# Antibody replacements at the surface of a virion structural protein

The target is a virion structural protein, or possibly one domain of it. Its site is a threonine-rich surface of strands bordered by loops.

Target sequence: MANVFKLATKANVGVTTVGIYTAPLATTTTIIGITLANISGSGINVAVGITRATADDVSILKNVPIPQGSSLEFMNGNKLVLEATDTLTATSDVSASLDVSVTLLEMT

The binder is an antibody Fv with a heavy chain (HC) and a light chain (LC), each numbered sequentially rather than by an antibody convention.

Starting design: VH: QVQLVQSGAEVKKPGASVKVSCKASGYNFTKYNMHWVRQAPGQGLEWMGYIRPENGETKYNEKFKGKATMTSDTSASTAYMELSSLRSDDTAVYYCARSISEHNNLLVYWGQGTTVTVSS VL: DIVMTQSPSTLSASVGDRVTITCKASQSINDWLAWYQQKPGKAPKLLISDADNLASGVPSRFSGSGSGTEFTLTISSLQPDDFATYFCQQYDDDSPTFGQGTKLEIK

This is the structural model for those sequences.
């Protein structure tokens, strides 16, 4: 059994929904923090979700504005647990406009 | 448990077409991409493309555009790949493989493979 | 397309040897790399995901390391059952690609 702290990142997230992090097989992952940075020259609207094998997909954030020059951290001390194969996703309404950083703990 | 069962071996003449099936069970068929991978005799693995059964969206390796057509039947939990205008160098084993999630293309579960032989 | 280059193409080794197979990506793929084992007549089997995460049921003599553009698969003490061809695969983008494979032959 191992507990590993990791940083998962995805740069230049745009209008196509992308996976940021997938909990590996035989792994339970605690998401400690998520930072969403607007790297564009305009305001953007972002979404964050979880796709799940054994349950309906859910939105964590939907159509949330981030002003130019700003970032959003929304966990506020709460923790999110991903079971194996659950995938954290992100989308922006502007091409190549969003950097995502995820601090997490993998427990096997 | 996740299972991918492919249709049986095919022997075809040049110029014909073939449609390989991949029947999925043990999971919600629409939540995962289905990929197709080619392996010519004695050669490596070659990604051909995928279909997203949720909406029918496909992405093809440029090498196989016009050669391969990927479809799915959600009611039958079955993915299909059709190869047209077969040539002898289309002789290979064709695998279906399921991704770990809809937005992560790690290929976790594989079908047993379908041998397609093209001979004159 | 992200090009994956494996080395060596063929490797001969004895039972008990430590062997290393490398895979290089044409651009950074972070740690989004898998290793597969394929025996003749069989579908590939996932060994390692995310560069270093050992799949369930895979012997602990297998390990993976690397990030960015260079990755290694290591077998710490080669066993007769490890005769196979090994492939790396990237899944950083929407068009996954494989290395050309490494055939491991046991002397």
């Amino acid at each position: 059994m191992a507990n590993v702290f990791k940083l998962a990142t995805k740069a230049n997230v745009g209008v196509t929904t992308v996976g940021i992090y997938t909990a590996p097989l035989a792994t339970t992952t605690t998401i400690i923090g998520i930072t969403l940075a607007n790297i564009s020259g305009s305001g953007i609207n972002v979404a964050v979700g979880i796709t799940r094998a054994t349950a309906d997909d859910v939105s964590i954030l939907k159509n949330v504005p981030i002003p130019q020059g700003s970032s959003l951290e929304f966990m506020n001390g709460n923790k999110l647990v991903l079971e194996a194969t659950d995938t954290l996703t992100a989308t922006s309404d502007v091409s190549a406009s969003l950097d995502v950083s995820v601090t997490l703990l993998e427990m096997t | 448990q996740v299972q991918l069962v492919q249709s049986g071996a095919e022997v075809k003449k040049p110029g014909a077409s073939v449609k390989v099936s991949c029947k999925a069970s043990g999971y919600n068929f629409t939540k995962y991409n289905m990929h197709w991978v080619r392996q010519a005799p004695g050669q490596g693995l070659e990604w051909m493309g995928y279909i997203r059964p949720e909406n029918g969206e496909t992405k093809y390796n440029e090498k196989f555009k016009g050669k391969a057509t990927m479809t799915s039947d959600t009611s039958a939990s079955t993915a299909y790949m059709e190869l047209s205008s077969l040539r002898s160098d289309d002789t290979a084993v064709y695998y279906c493989a399921r991704s770990i999630s809809e937005h992560n293309n790690l290929l976790v579960y594989w079908g047993q493979g379908t041998t397609v032989t093209v001979s004159s | 397309d992200i090009v994956m280059t494996q080395s060596p193409s063929t490797l001969s080794a004895s039972v008990g040897d430590r062997v290393t197979i490398t895979c290089k990506a044409s651009q950074s793929i972070n740690d989004w790399l898998a290793w597969y084992q394929q025996k003749p007549g069989k579908a590939p089997k996932l060994l390692i995901s995310d560069a270093d995460n050992l799949a369930s049921g895979v012997p602990s003599r297998f390990s993976g390391s690397g990030s960015g553009t260079e990755f290694t698969l290591t077998i710490s003490s080669l066993q007769p059952d490890d005769f196979a061809t090994y492939f790396c695969q990237q899944y950083d983008d929407d068009s996954p690609t494989f290395g050309q494979g490494t055939k491991l032959e046991i002397k």

All structures and binding effects described here are computed rather than measured.

In the starting model, the third HC binding loop lies across target T17, T22, T85, T87 and T89. HC K31 reaches the target loop spanning R52 to D57, while LC W32 rests on target G19 and I20 and LC D92 pairs with target K10. Each variant is made from, and compared with, the best design so far, called the parent.

## HC H103→N

What happens when asparagine replaces this histidine? The variant ranks far lower. Histidine lies against target T17 and T89, and a smaller amide may cover them poorly, but the variant yields no reliable model in which to check.

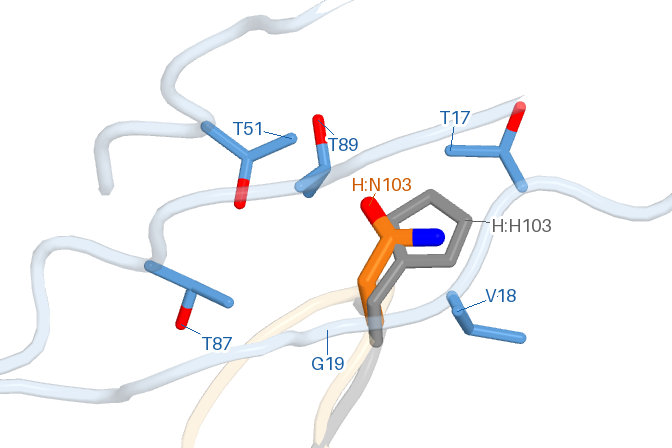
HC H103→N near target T17, T51 and T89, with the old side chain gray, the new one orange and target residues blue. These views use one predicted model apiece and draw its polar contacts as dashes; the description keeps to bonds found in a majority of the models.

## HC H103→Y

How does tyrosine fare at the same position? It is favored by the calculation and becomes the parent. Tyrosine keeps the contacts with target T17 and T89, reaches T51, and makes a backbone-to-backbone hydrogen bond with G19, although HC Y32 leaves target A53. The larger ring probably covers the threonine methyl groups more fully.

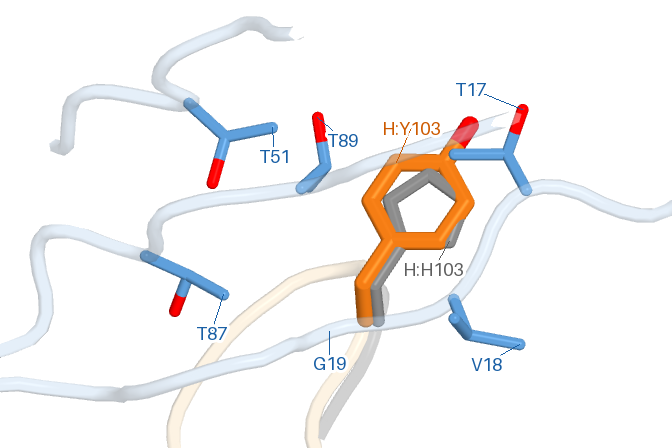
HC H103→Y with target T17, G19, T51 and T89.

## HC K31→W

What follows from exchanging this lysine for tryptophan? The variant is a far poorer predicted binder. Lysine hydrogen-bonds to the backbone of target R52 and A55 and forms a salt bridge with D57. Tryptophan cannot be placed with confidence, but a bulky neutral ring is unlikely to reproduce that network.

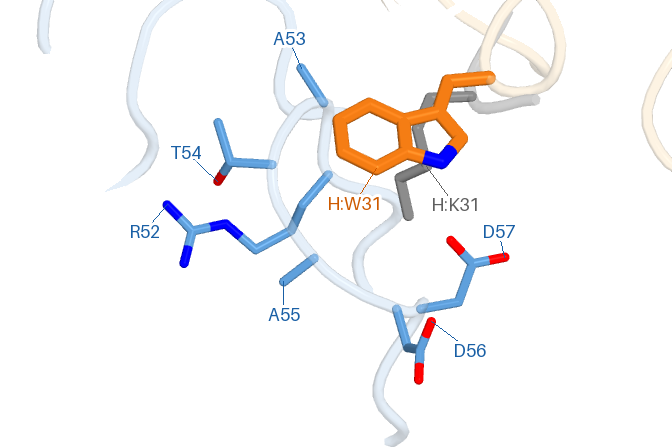
HC K31→W beside target R52 through D57.

## HC K31→H

How does histidine compare with that lysine? It also ranks far lower, with no dependable structure. Although polar, histidine is shorter and mostly uncharged, which suggests that this target loop calls for lysine's reach and positive charge.

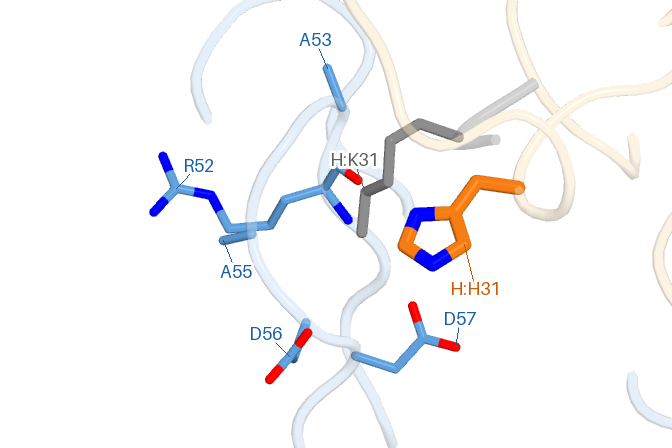
HC K31→H beside target R52, A55 and D57.

## HC R52→K

What does swapping one positive side chain for another do? It is expected to help, and is carried forward. Neither residue touches the target consistently. Elsewhere, HC Y32 now rests against target T85 and HC V108 against target L25, so the benefit may come indirectly, from how the binding loops settle.

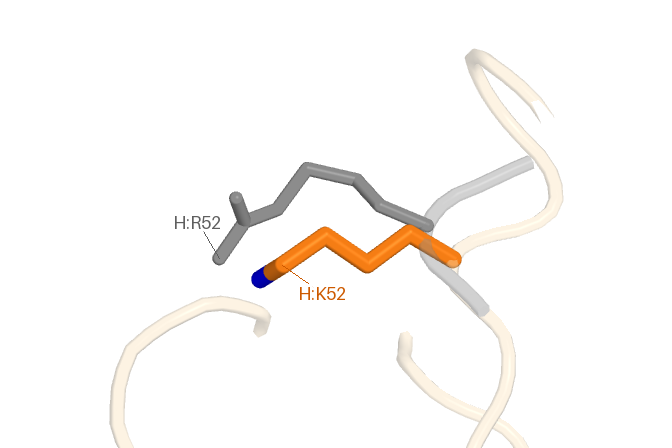
HC R52→K, with no target residue near enough to show.

## HC I100→Y

How does tyrosine do in place of this isoleucine? It is strongly disfavored. Tyrosine retains isoleucine's contacts with target T22 and T85, adds L25, and hydrogen-bonds to the backbone of A23 and L25. However, HC Y32 loses target T85 and HC V108 loses target L25. The ring seems to gain its contacts at its neighbors' expense.

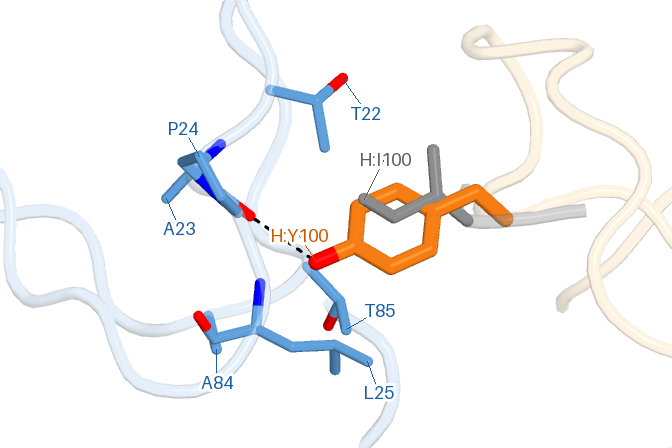
HC I100→Y among target T22, A23, L25 and T85.

## HC Y109→W

What is the effect of enlarging this aromatic ring? The ranking is about the same, and the parent stays. Tyrosine only grazes target L25, whereas tryptophan sits against it. Meanwhile HC V108 loses that leucine and HC Y32 shifts from target T85 to A53, so gains and losses may cancel.

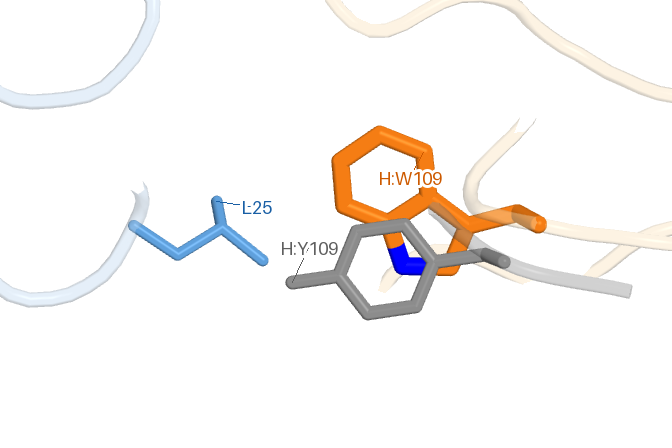
HC Y109→W next to target L25.

## LC D92→K

What does reversing this charge do? It is expected to hurt. Aspartate makes a salt bridge and a backbone hydrogen bond with target K10, which the new lysine hardly reaches, plausibly because like charges repel. LC N53 gains contact with target P24, but LC N30 loses its hydrogen bond to target T9 and HC Y32 leaves target T85.

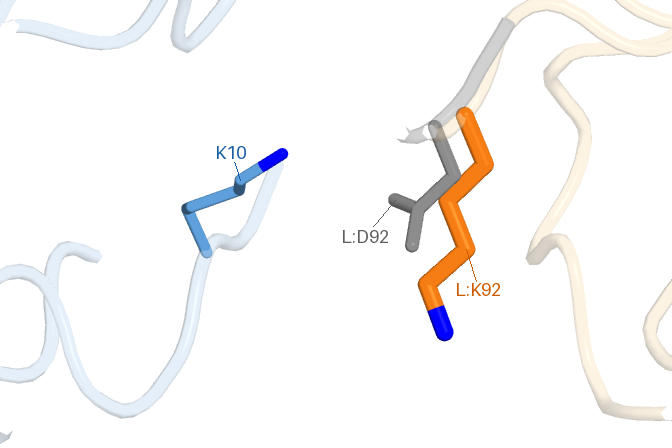
LC D92→K next to target K10.

## HC I100→F

How does a ring without a hydroxyl fare here? Phenylalanine ranks far below the parent's isoleucine. It adds target L25 to the contacts with T22 and T85, but HC Y32 and V108 again lose their partners. The shared result points to ring bulk, rather than tyrosine's hydroxyl, as the likely problem.

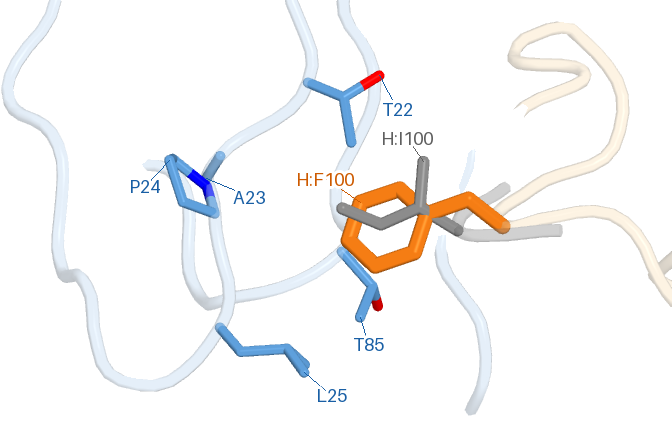
HC I100→F among target T22, L25 and T85.

## HC S101→N

What comes of lengthening this polar side chain? The variant is a poorer predicted binder. Asparagine preserves serine's hydrogen bond to target T87, adds one to the T85 backbone, and touches T51. Yet HC Y32 loses target T85 and HC I100 loses target T22, suggesting that serine's small size lets its neighbors fit.

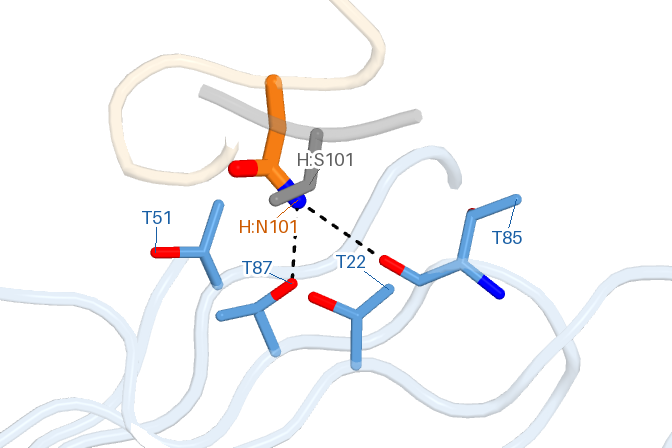
HC S101→N with target T22, T51, T85 and T87.

## HC Y103→M

How does a flexible hydrophobic chain compare with the ring? It ranks far lower. Methionine still meets target T17 and T89, but trades T51 for V18 and T87, while HC Y32 picks up target A53. A broad, rigid ring apparently suits this patch in a way that hydrophobicity alone does not.

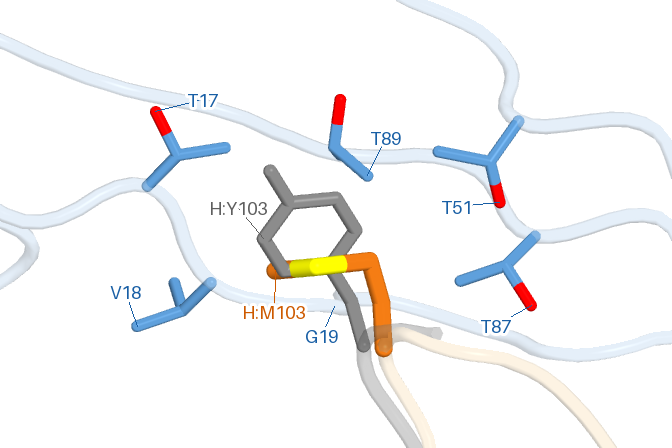
HC Y103→M with target T17, V18, T51, T87 and T89.

## HC Y103→T

And what about threonine at this position? The calculation strongly disfavors it and gives no trustworthy arrangement. Threonine is probably too short to span target T17, T51 and T89 as tyrosine does.

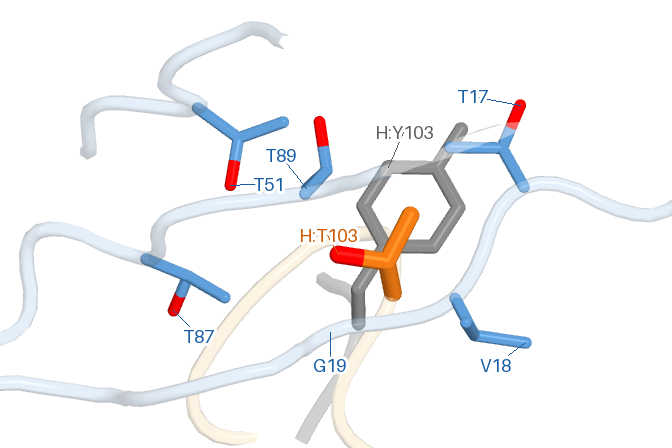
HC Y103→T near target T17, T51 and T89.

## HC Y32→F, E102→V, Y103→V and N104→I

What happens when these four positions become more hydrophobic together? The variant is a much poorer predicted binder. HC F32 lacks the hydroxyl of the tyrosine that hydrogen-bonds to target T85, and lies against A53 instead. HC V102 touches target T51 and removes a negative charge near D57.

HC V103 keeps target T89 but exchanges T17 and T51 for V18 and G19. HC I104 gives up asparagine's hydrogen bond to target T22 and contacts G19 and T87, while LC W32 loses target G19. Removing the ring at HC 103 is a plausible cause, given the single replacements there, but this variant cannot separate the four effects.

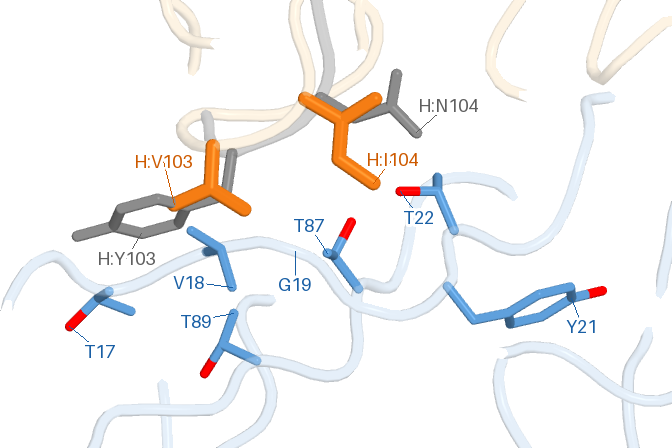
HC Y103→V and N104→I with target T17, V18, G19, T22, T87 and T89.

## HC Y32→H

What does histidine do in place of this tyrosine? The prediction is essentially unchanged, and the parent is retained. Histidine gives up the hydrogen bond and packing with target T85 and only brushes A53. HC V108 also loses target L25, and LC N30 loses target T9. These contacts thus seem dispensable, so their loss alone is unlikely to explain the large penalties at HC 100.

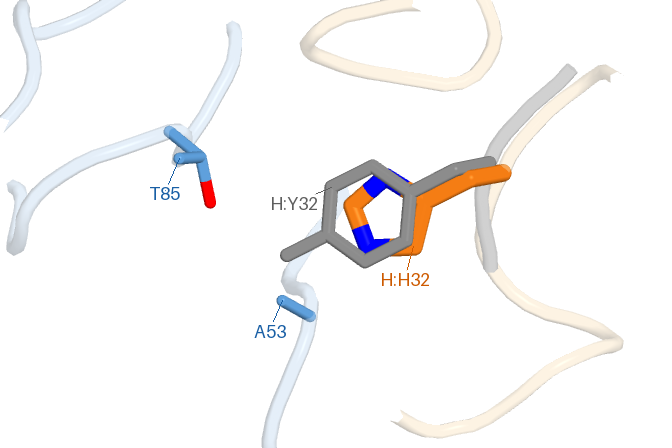
HC Y32→H near target A53 and T85.

## HC I100→E, S101→Y, N104→D and Y109→F

How does this mix of acidic and aromatic replacements fare? It ranks far lower, and none of the new side chains can be positioned reliably. In the parent, HC I100 covers target T22 and T85, HC S101 and N104 hydrogen-bond to target T87 and T22 respectively, and HC Y109 skims target L25. Burying charges against neutral threonines or crowding the serine's space could be costly, but no single replacement can be blamed.

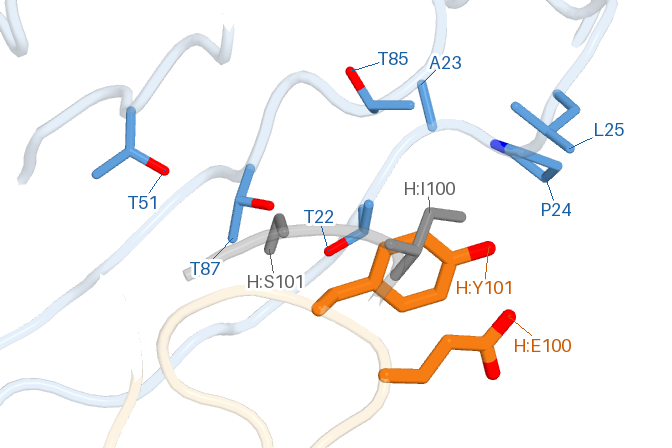
HC S101→Y and I100→E with target T22, L25, T51, T85 and T87.

## HC N28→T, E54→K and N104→I with LC A55→Q

What results from these replacements across both chains? The variant ranks higher, and all four pass into the new parent. HC K54 forms a salt bridge with target D57, whereas the glutamate has no lasting contact. HC I104 trades the hydrogen bond to target T22 for packing against G19, Y21, T22 and T87. Nearby, HC S101 gains packing with target T87 and LC W32 loses target G19.

HC 28 only grazes target A53 in either form, and LC 55 makes no stable contact. The new charge pair is an attractive explanation, but it is not tested alone.

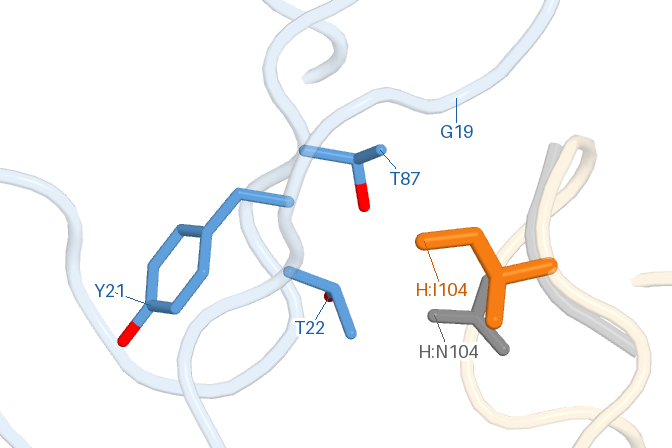
HC N104→I among target G19, Y21, T22 and T87.

## HC I104→N

What happens when this position alone returns to asparagine? The variant is a better predicted binder and is kept. Asparagine still touches target T22 and restores the hydrogen bond to it, giving up G19, Y21 and T87. HC S101 also loses its added packing with target T87. A well-placed polar bond appears to be worth more here than wider hydrophobic contact, and the preceding gain evidently comes from one or more of the other three replacements.

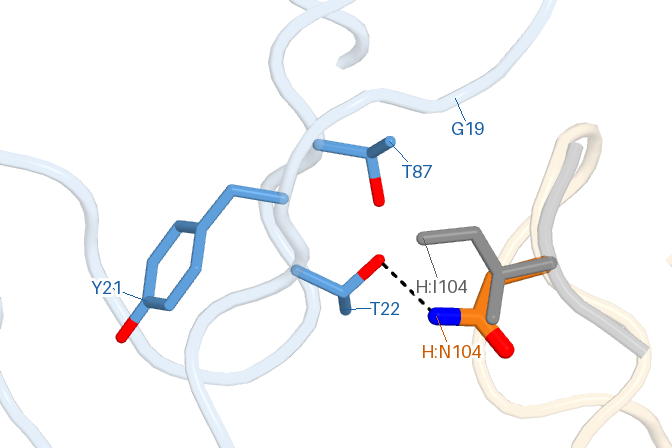
HC I104→N among target G19, Y21, T22 and T87.

## The resulting design

This last variant is the best overall, ranking far above the start with a confidently predicted interface. It carries HC N28→T, R52→K, E54→K and H103→Y, plus LC A55→Q.

Final design: VH: QVQLVQSGAEVKKPGASVKVSCKASGYTFTKYNMHWVRQAPGQGLEWMGYIKPKNGETKYNEKFKGKATMTSDTSASTAYMELSSLRSDDTAVYYCARSISEYNNLLVYWGQGTTVTVSS VL: DIVMTQSPSTLSASVGDRVTITCKASQSINDWLAWYQQKPGKAPKLLISDADNLQSGVPSRFSGSGSGTEFTLTISSLQPDDFATYFCQQYDDDSPTFGQGTKLEIK

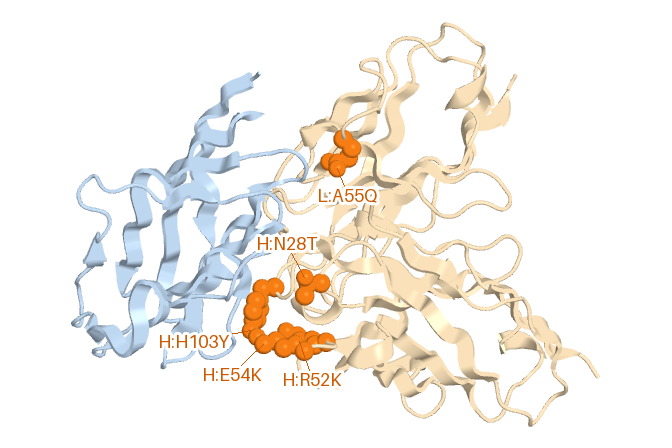
The whole final complex, with the target pale blue, the binder pale orange and side chains that differ from the start as orange spheres.

## What this target wants from a binder

On the strands, the predictions favor a close match of shape. HC 103 needs an aromatic ring, with tyrosine over target T17, T51 and T89 the best of those tried. HC 100 suits a compact hydrophobic isoleucine against target T22 and T85. Small polar side chains, HC S101 and N104, supply hydrogen bonds to target T87 and T22, while LC W32, never varied, rests on target I20.

Around the edges, the predictions favor complementary charge: lysine at HC 31 for target D57 and the nearby backbone, possibly another at HC 54, and aspartate at LC 92 for target K10. HC 32 and 109 each tolerate a different ring.

The changes to avoid are removing the ring at HC 103, adding one at HC 100, enlarging HC 101, and giving up the charges at HC 31 or LC 92. A side chain that touches more of this target does not necessarily make a better predicted binder.